How can a binder grip a surface where open backbone edges and greasy side chains lie among flexible, charged lysines? That is the problem at this site on a bacterial cupin domain-containing protein, where any polar group stripped of water needs a new partner.

Target sequence: MKTASLRNDLNYNEDKVAVTVMMETESSKEIRILFRKGQTMKEHKAGFPITVEIHEGAIEFGVKGEKMSLRTGDLISLEANVPHDLLAQEDSIVRLTLSKFDSVARVEKVIE

Starting nanobody (VHH): DVQLVESGGGLVQPGGSLRLSCAASGFTFSDSAMGWFRQAPGKEREFIGAINWRIDLTYYADSEQGRFTISRDNSKNTLYLQMNSLRPEDTAVYYCAKGSNVNYMMESVSDVDYWGQGTLVTVSS

Folding the sequences together gives this model.
Amino acid sequence: MKTASLRNDLNYNEDKVAVTVMMETESSKEIRILFRKGQTMKEHKAGFPITVEIHEGAIEFGVKGEKMSLRTGDLISLEANVPHDLLAQEDSIVRLTLSKFDSVARVEKVIE
Amino acid sequence: DVQLVESGGGLVQPGGSLRLSCAASGFTFSDSAMGWFRQAPGKEREFIGAINWRIDLTYYADSEQGRFTISRDNSKNTLYLQMNSLRPEDTAVYYCAKGSNVNYMMESVSDVDYWGQGTLVTVSS
């Protein structure tokens, strides 16, 4: 059994987002991203399917060509390798869950 | 001791492709922040893109328009940069970089702890 808290040791960085791996299991990785209002994560992609939870705050979430406002309690799911960006509209705690299920990643691993 | 050794540079015609390799040793490759930078003649070293394996994210400088792809092979401790549709302005020495702190995204030279020796890419007809 493993446990972690998204709310412990909230070490925000004033210059760029702060990223912490909170927990890793065989099937998933749980990552916390701390934003001060106005901070961004410019367009990027993950190698696994992801779920993003706005644990606290408000994020403008961009997925190639579309913008949406996500706030505390909102979730969005993306397939692996889908480009996206985030802009914090408030100080925010974002939970990123990587799913190590490998339907897309298995194909990429075979190619590489 | 951390070592980064780039290879794969050379002369290529405009519109061509090259794949650069960075052989890494002296650290846990699969839990690292790594990236690519380049330095054109007379210019400052500039960020191309990075991968942070702790958080499994890959990202590129805003100036890159989907022409470059970063990948890895953990069995060979090797980072790759695939460059397509090369232009004369891509002529530069290309550097592999290892970041000092996986808790932050690598975006500038100040985020880099170790550099490779560089490999020269020349794009000319």
């Amino acid at each position: 059994m493993k446990t972690a808290s998204l709310r412990n040791d909230l070490n925000y960085n004033e210059d760029k987002v702060a990223v912490t791996v909170m927990m890793e299991t065989e099937s998933s990785k749980e990552i916390r991203i701390l934003f001060r209002k106005g901070q961004t994560m410019k367009e990027h992609k993950a190698g696994f399917p992801i779920t993003v939870e706005i644990h606290e705050g408000a994020i403008e979430f961009g997925v190639k060509g579309e913008k949406m406002s996500l706030r505390t309690g909102d979730l969005i799911s993306l397939e692996a390798n889908v480009p996206h960006d985030l802009l914090a509209q408030e100080d925010s705690i974002v939970r990123l869950t990587l799913s190590k299920f490998d339907s897309v990643a298995r194909v990429e691993k075979v190619i590489e | 001791d951390v070592q980064l050794v780039e290879s794969g540079g050379g002369l290529v015609q405009p519109g061509g492709s090259l794949r650069l390799s960075c052989a890494a040793s002296g650290f846990t490759f699969s839990d690292s922040a790594m990236g690519w930078f380049r330095q054109a003649p007379g210019k400052e070293r500039e960020f191309i893109g990075a991968i942070n394996w702790r958080i499994d994210l890959t990202y590129y400088a805003d100036s890159e328009q989907g022409r470059f792809t970063i990948s890895r092979d953990n069995s060979k401790n090797t980072l790759y940069l695939q460059m397509n549709s090369l232009r004369p302005e891509d002529t530069a020495v290309y550097y592999c970089a290892k970041g000092s702190n996986v808790n932050y995204m690598m975006e500038s030279v100040s985020d880099v702890d170790y550099w490779g020796q560089g490999t020269l890419v020349t794009v000319s007809s």

Every structure and every verdict on binding here comes from computation, not from an experiment. Residues are numbered sequentially along each chain, not by an antibody scheme.

The nanobody starts with its CDR2 loop hydrogen-bonded to the backbone of target K45 and G47, and its CDR3 loop to that of target V19. Each design mutates the running best, initially this starting nanobody, and is compared with it.

## Design 1

Binder N103 in CDR3 pairs backbone to backbone with target V19. What does N103Y do?

Prediction: It is predicted to diminish binding. No reliable pose emerges, so the cause is uncertain, though a bulky ring may fit poorly beside the paired backbones.

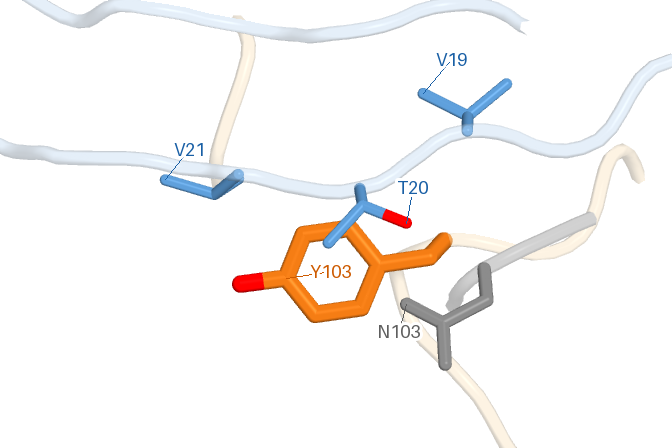
N103Y is overlaid on the earlier pose near target V19, T20 and V21, with the old side chain gray, the new one orange and the target blue. The close-ups each come from a single predicted structure, whose polar contacts are dashed; the text counts only contacts that most of the models share.

## Design 2

Binder T58 in CDR2 makes a backbone hydrogen bond with target K45. How does T58W fare?

Prediction: This design is expected to be a stronger binder and becomes the running best. W58 keeps the bond and lies against target K45, A46, G47 and N81, while binder D62 gains packing against target K42. The broad indole probably covers surface that threonine cannot reach.

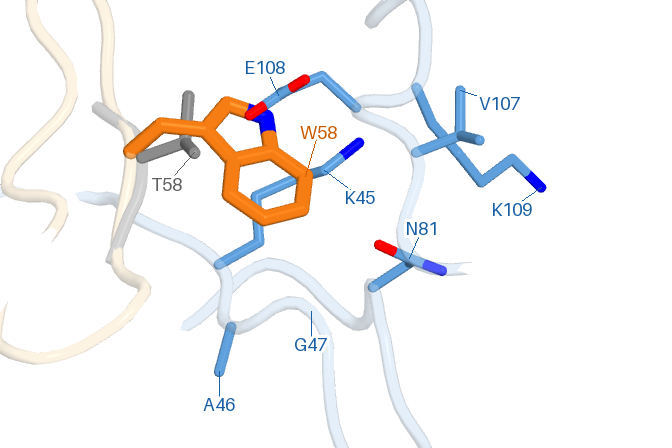
T58W is shown with target K45, A46, G47 and N81.

## Design 3

Binder R54 in CDR2 rests against target V21, and its backbone bonds to target K29. What follows from R54L?

Prediction: The mutation is predicted to be deleterious. Leucine keeps both contacts, but packing is lost between binder D62 and target K42, and between binder Y104 and target A18. The local contacts do not explain the result.

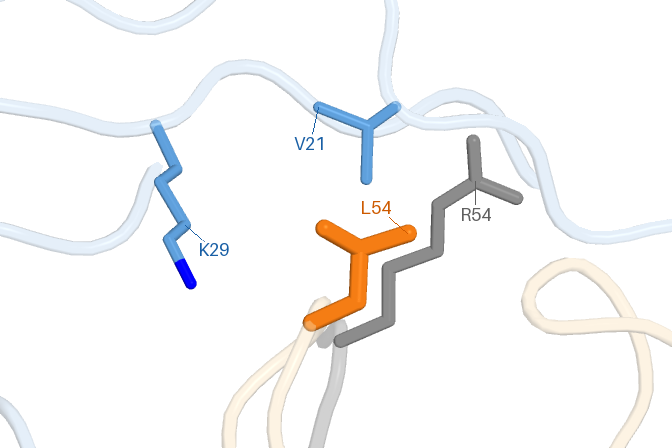
R54L is shown with target V21 and K29.

## Design 4

Binder W53 only grazes target K29, while its neighbor R54 contacts target V21 and K29. What about W53L+R54L?

Prediction: The pair is predicted to boost binding and joins W58 in the running best. L54 keeps arginine's contacts, L53 has no lasting partner, and binder D62 loses its packing against target K42. Comparison with R54L alone shows that W53L makes the difference in this setting, perhaps by letting the loop settle.

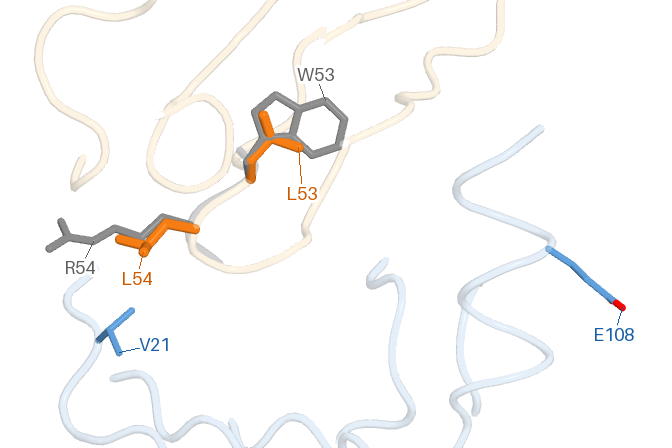
W53L+R54L is shown with target V21 and E108.

## Design 5

Binder I55 nestles against target V19 and I31, and binder W58 covers target K45 to G47 and N81. What is the effect of I55F+W58N?

Prediction: A much weaker binder is expected, with no dependable pose. Phenylalanine may crowd the isoleucine's space, and asparagine lacks the indole's breadth, but the two effects cannot be separated.

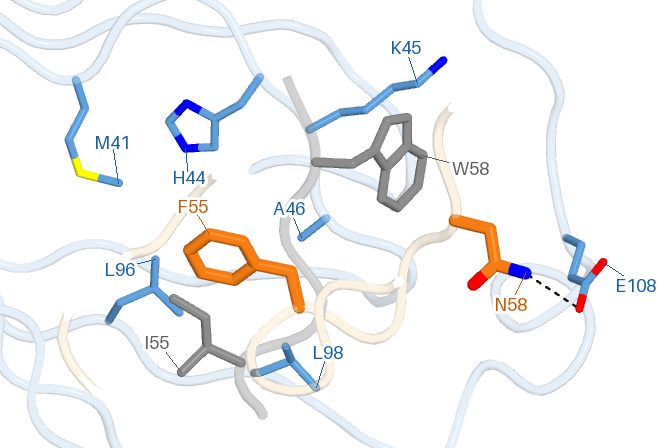
I55F+W58N is shown with target M41, H44, K45, A46, L96 and L98.

## Design 6

Binder Y59 leans on target H44, and binder Y104 on target N13, K16 and A18. How does Y59P+Y104F compare?

Prediction: The combination is predicted to be strongly deleterious, and its pose is uncertain. Proline removes a ring and restricts the CDR2 backbone, plausibly a greater disturbance than losing a hydroxyl at 104, though neither mutation is tested alone.

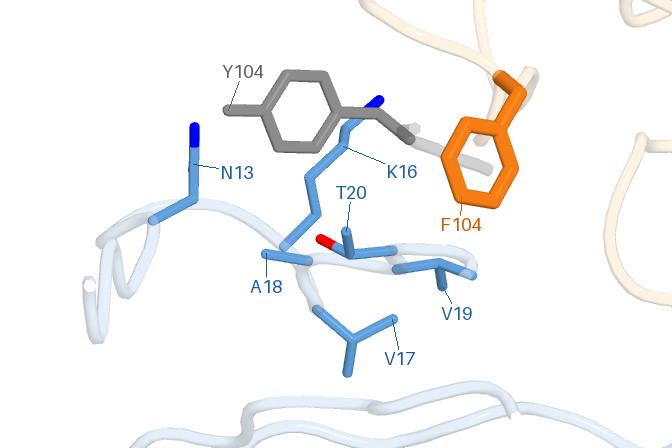
Y104F is overlaid on the earlier pose near target N13, K16 and A18.

## Design 7

Binder L57 touches target H44, A46 and L96, while binder N103 both bonds to and lies against target V19. What happens with L57I+N103P?

Prediction: These mutations are predicted to diminish binding. I57 meets target H44, K45 and A46. P103 still touches V19 but loses the backbone bond, and binder Y104 leaves target N13 and A18. Proline has no amide hydrogen to donate, which may loosen CDR3.

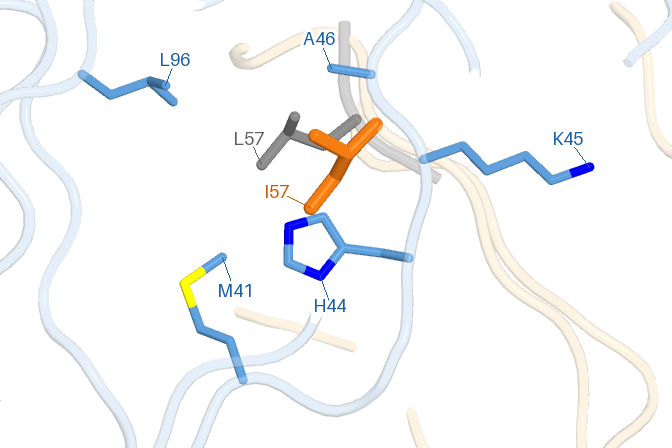
L57I is shown with target H44, K45, A46 and L96.

## Design 8

Binder W58 spans target K45 to G47 and N81, beside binder Y59 on target H44. What does W58N+Y59T do?

Prediction: It is predicted to diminish binding sharply. N58 retains only the backbone bond to K45, and T59 merely brushes the target. Binder D56 gains a salt bridge to target K29 but loses its bond to target G47, and binder M105 loses its contacts. The two rings together probably steady the wider interface.

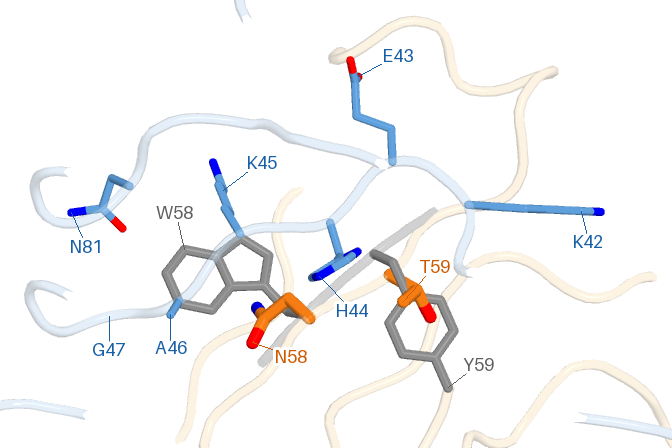
W58N+Y59T is shown with target K42 through G47 and N81.

## Design 9

Binder I55 sits against target V19 and I31, and binder Y59 against target H44. How does I55N+Y59T fare?

Prediction: This is expected to be a far weaker binder. Both new side chains scarcely reach the target, the nanobody shifts, and binder D56 and W58 lose hold of target G47. A polar amide likely suits the greasy V19 and I31 patch poorly, although Y59T may share the blame.

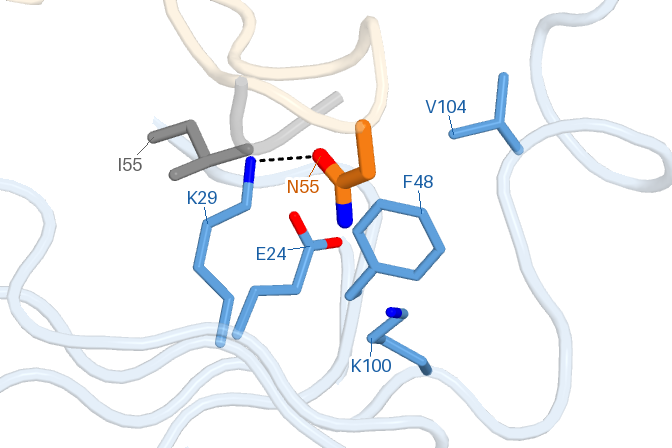
I55N is shown near target K29, F48 and K100, with the old binder overlaid on the new pose.

## Design 10

Binder L57 contacts target H44, A46 and L96. Binder M105 touches target M41 and bonds through its backbone to target K16. What comes of L57Y+M105F?

Prediction: The pair is predicted to be deleterious. The old contacts survive, Y57 adds target M41, and F105 adds target V17 and V19. The contacts do not explain the decline, so touching more residues need not mean fitting better.

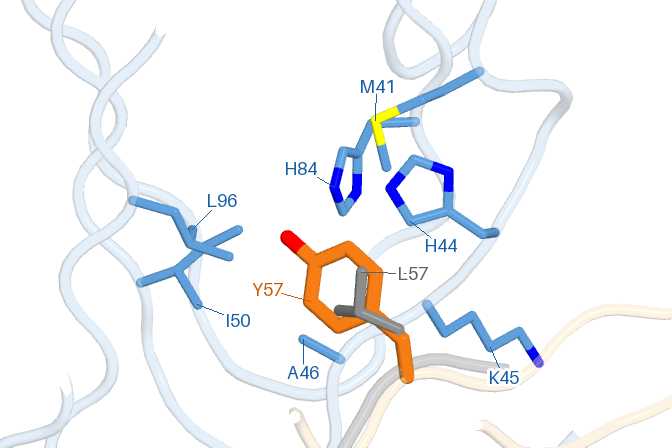
L57Y is shown with target M41, H44, A46 and L96.

## Design 11

Binder D56 pairs with the backbone of target G47 and rests on target F48. What is the effect of D56G?

Prediction: A weaker binder is expected. Glycine preserves the backbone bond but has no side chain to offer F48, and its flexibility may also make the loop costlier to order.

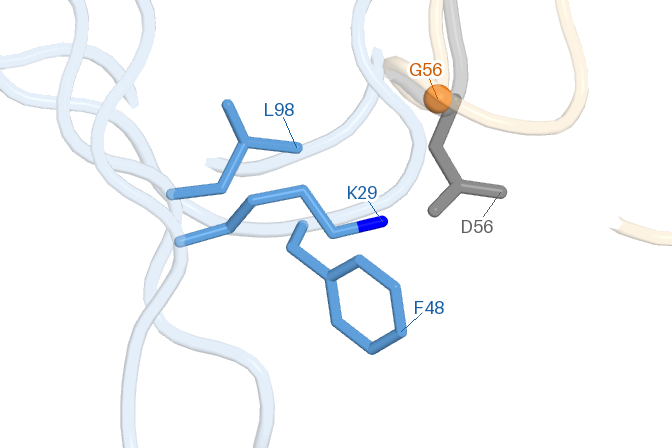
D56G is shown with target K29, F48 and L98.

## Design 12

Binder Y104 lies along target N13, K16 and A18, and binder M105 contacts target K16 and M41. What happens with Y104L+M105L?

Prediction: The pair is predicted to be beneficial, and both leucines enter the running best. They keep the same partners, so the contacts leave the gain unexplained. Leucine may fit more snugly at either position, but neither can take sole credit.

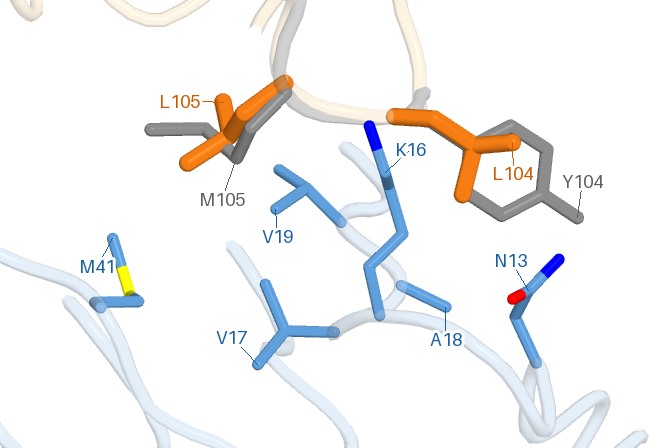
Y104L+M105L is shown with target N13, K16, A18 and M41.

## Design 13

Binder W58 covers target K45 to G47 and N81, while binder L104 meets target N13, K16 and A18. How does W58D+L104Q compare?

Prediction: It is predicted to diminish binding greatly, and no trustworthy pose results. Placing polar groups at packing positions in both loops probably sacrifices hydrophobic burial, even with target lysines nearby.

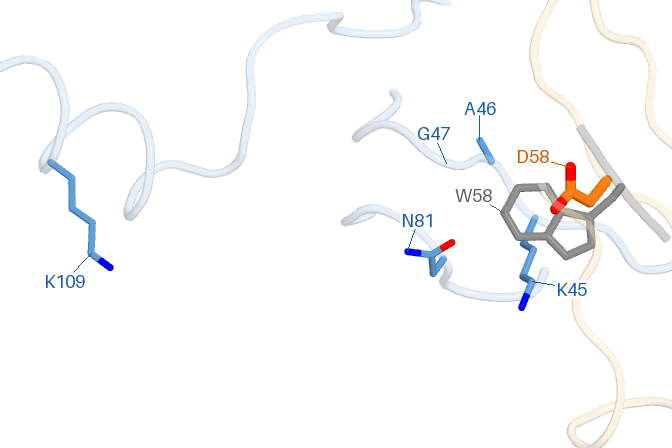
W58D is shown with target K45, A46, G47 and N81.

## Design 14

In the running best, binder L57 touches target H44. What does L57I do alone?

Prediction: It is predicted to be neutral, so L57 stays. Isoleucine keeps H44 and adds target A46, suggesting that either aliphatic shape fits. This points toward N103P as the liability in design 7, although the background differs.

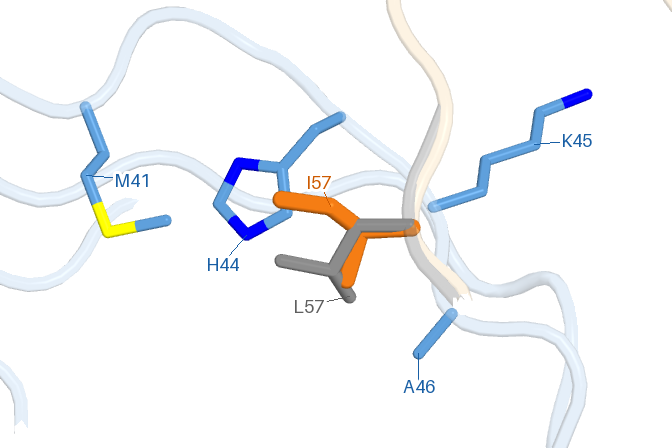
L57I is shown with target M41, H44, K45 and A46.

## Design 15

Binder Y59 rests against target H44. What follows from Y59Q?

Prediction: A much weaker binder is expected. Glutamine still reaches H44, but the nanobody moves and binder W58 loses target N81. Tyrosine's rigid ring likely helps orient CDR2, which also fits the designs carrying proline or threonine here.

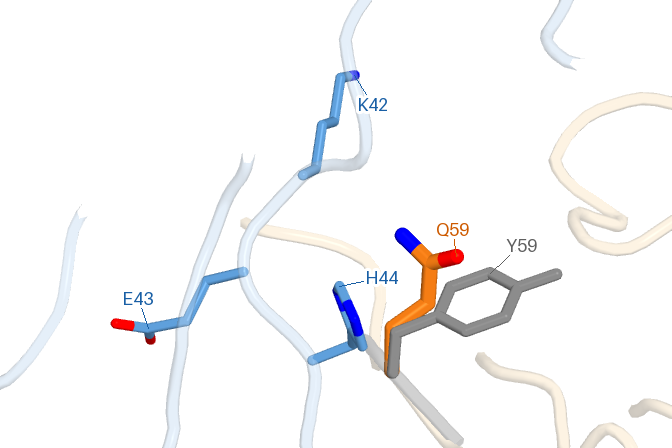
Y59Q is shown with target K42, E43 and H44.

## Design 16

Binder N103 holds target V19 through a backbone bond and packing. How does N103I fare?

Prediction: This mutation is predicted to be highly deleterious. I103 makes no persistent contact, and binder L104 loses target N13 and K16. Asparagine may support a loop shape that the beta-branched isoleucine disfavors.

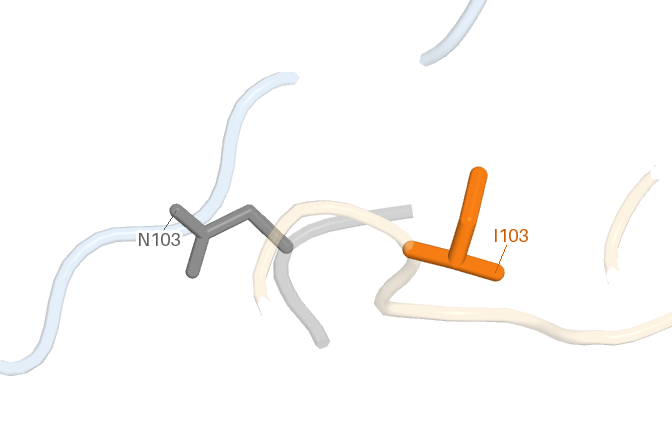
N103I is shown with the old binder overlaid on the new pose and no target residues drawn.

## Design 17

Binder L54 contacts target V21 and K29, and binder L105 contacts target K16 and M41. What does L54E+L105D do?

Prediction: The two acids are predicted to diminish binding severely. E54 keeps leucine's contacts, but D105 only skims target K42. Binder E107 gains a salt bridge to K42, binder L104 moves from target N13 and K16 to M41, and binder N103 loses its bond to target V19. A charge beside nonpolar M41 may drive this rearrangement, though E54 could contribute.

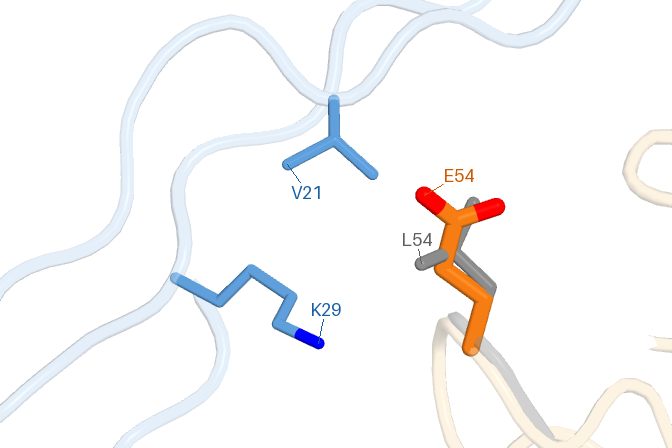
L54E is shown with target V21 and K29.

## Design 18

Binder N103 pairs with target V19, and binder L104 lies against target N13, K16 and A18. What comes of N103I+L104H?

Prediction: This design is expected to be a far weaker binder. Both positions keep their contacts, including the backbone bond, so these offer no explanation. Isoleucine evidently need not break that bond, but it may strain the loop, and histidine may be costlier to bury than leucine.

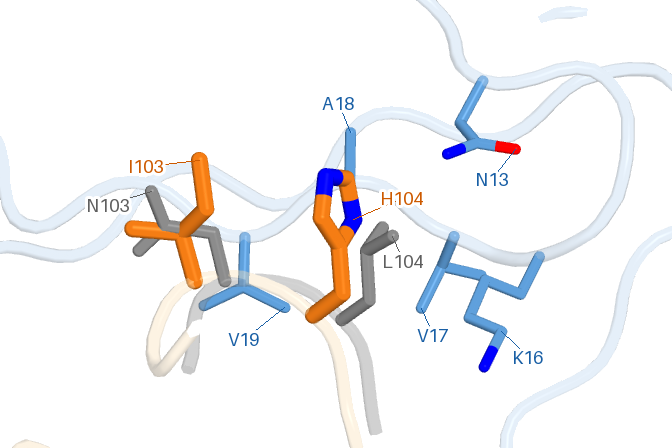
N103I+L104H is shown with target N13, K16, A18 and V19.

## The overall best

Design 12 carries W53L+R54L+T58W+Y104L+M105L. It is expected to be a much stronger binder than the starting nanobody, and its interface is modelled with confidence.

Final sequence: DVQLVESGGGLVQPGGSLRLSCAASGFTFSDSAMGWFRQAPGKEREFIGAINLLIDLWYYADSEQGRFTISRDNSKNTLYLQMNSLRPEDTAVYYCAKGSNVNLLMESVSDVDYWGQGTLVTVSS

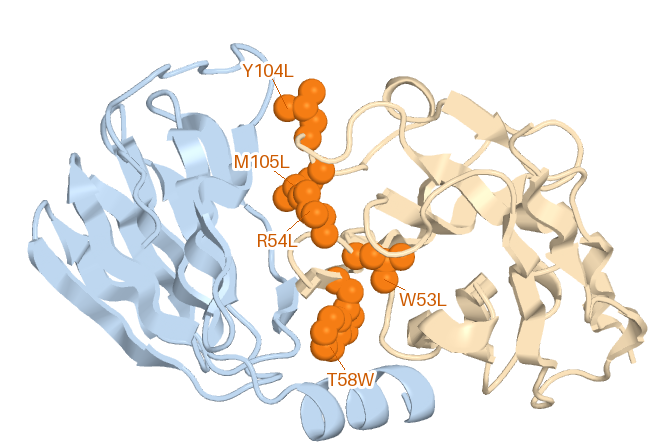
The whole complex is shown with the target pale blue, the binder pale orange and the side chains that differ from the start as orange spheres.

The predictions favor backbone pairing surrounded by well-fitted packing. Binder D56, W58 and N103 pair with target G47, K45 and V19, respectively, while binder D111 keeps an untested salt bridge to target K16.

In CDR2, they favor tryptophan at 58 across target K45 to G47 and N81, tyrosine at 59 on target H44, and aspartate over glycine at 56 beside target F48. Leucine or isoleucine serves at 57. Isoleucine appears to suit 55, against target V19 and I31, although it is only replaced alongside other mutations. Leucine at 54 is favored only together with leucine at 53. In CDR3, the preference is asparagine at 103, followed by two leucines facing target N13, K16, A18 and M41.

The predictions argue against replacing binder N103 or trading the rings at 58 and 59 for smaller polar groups. On the less direct evidence of paired mutations, they also disfavor aromatics at both 57 and 105, and polar or acidic replacements at 55, 104 and 105, however inviting the target's lysines look.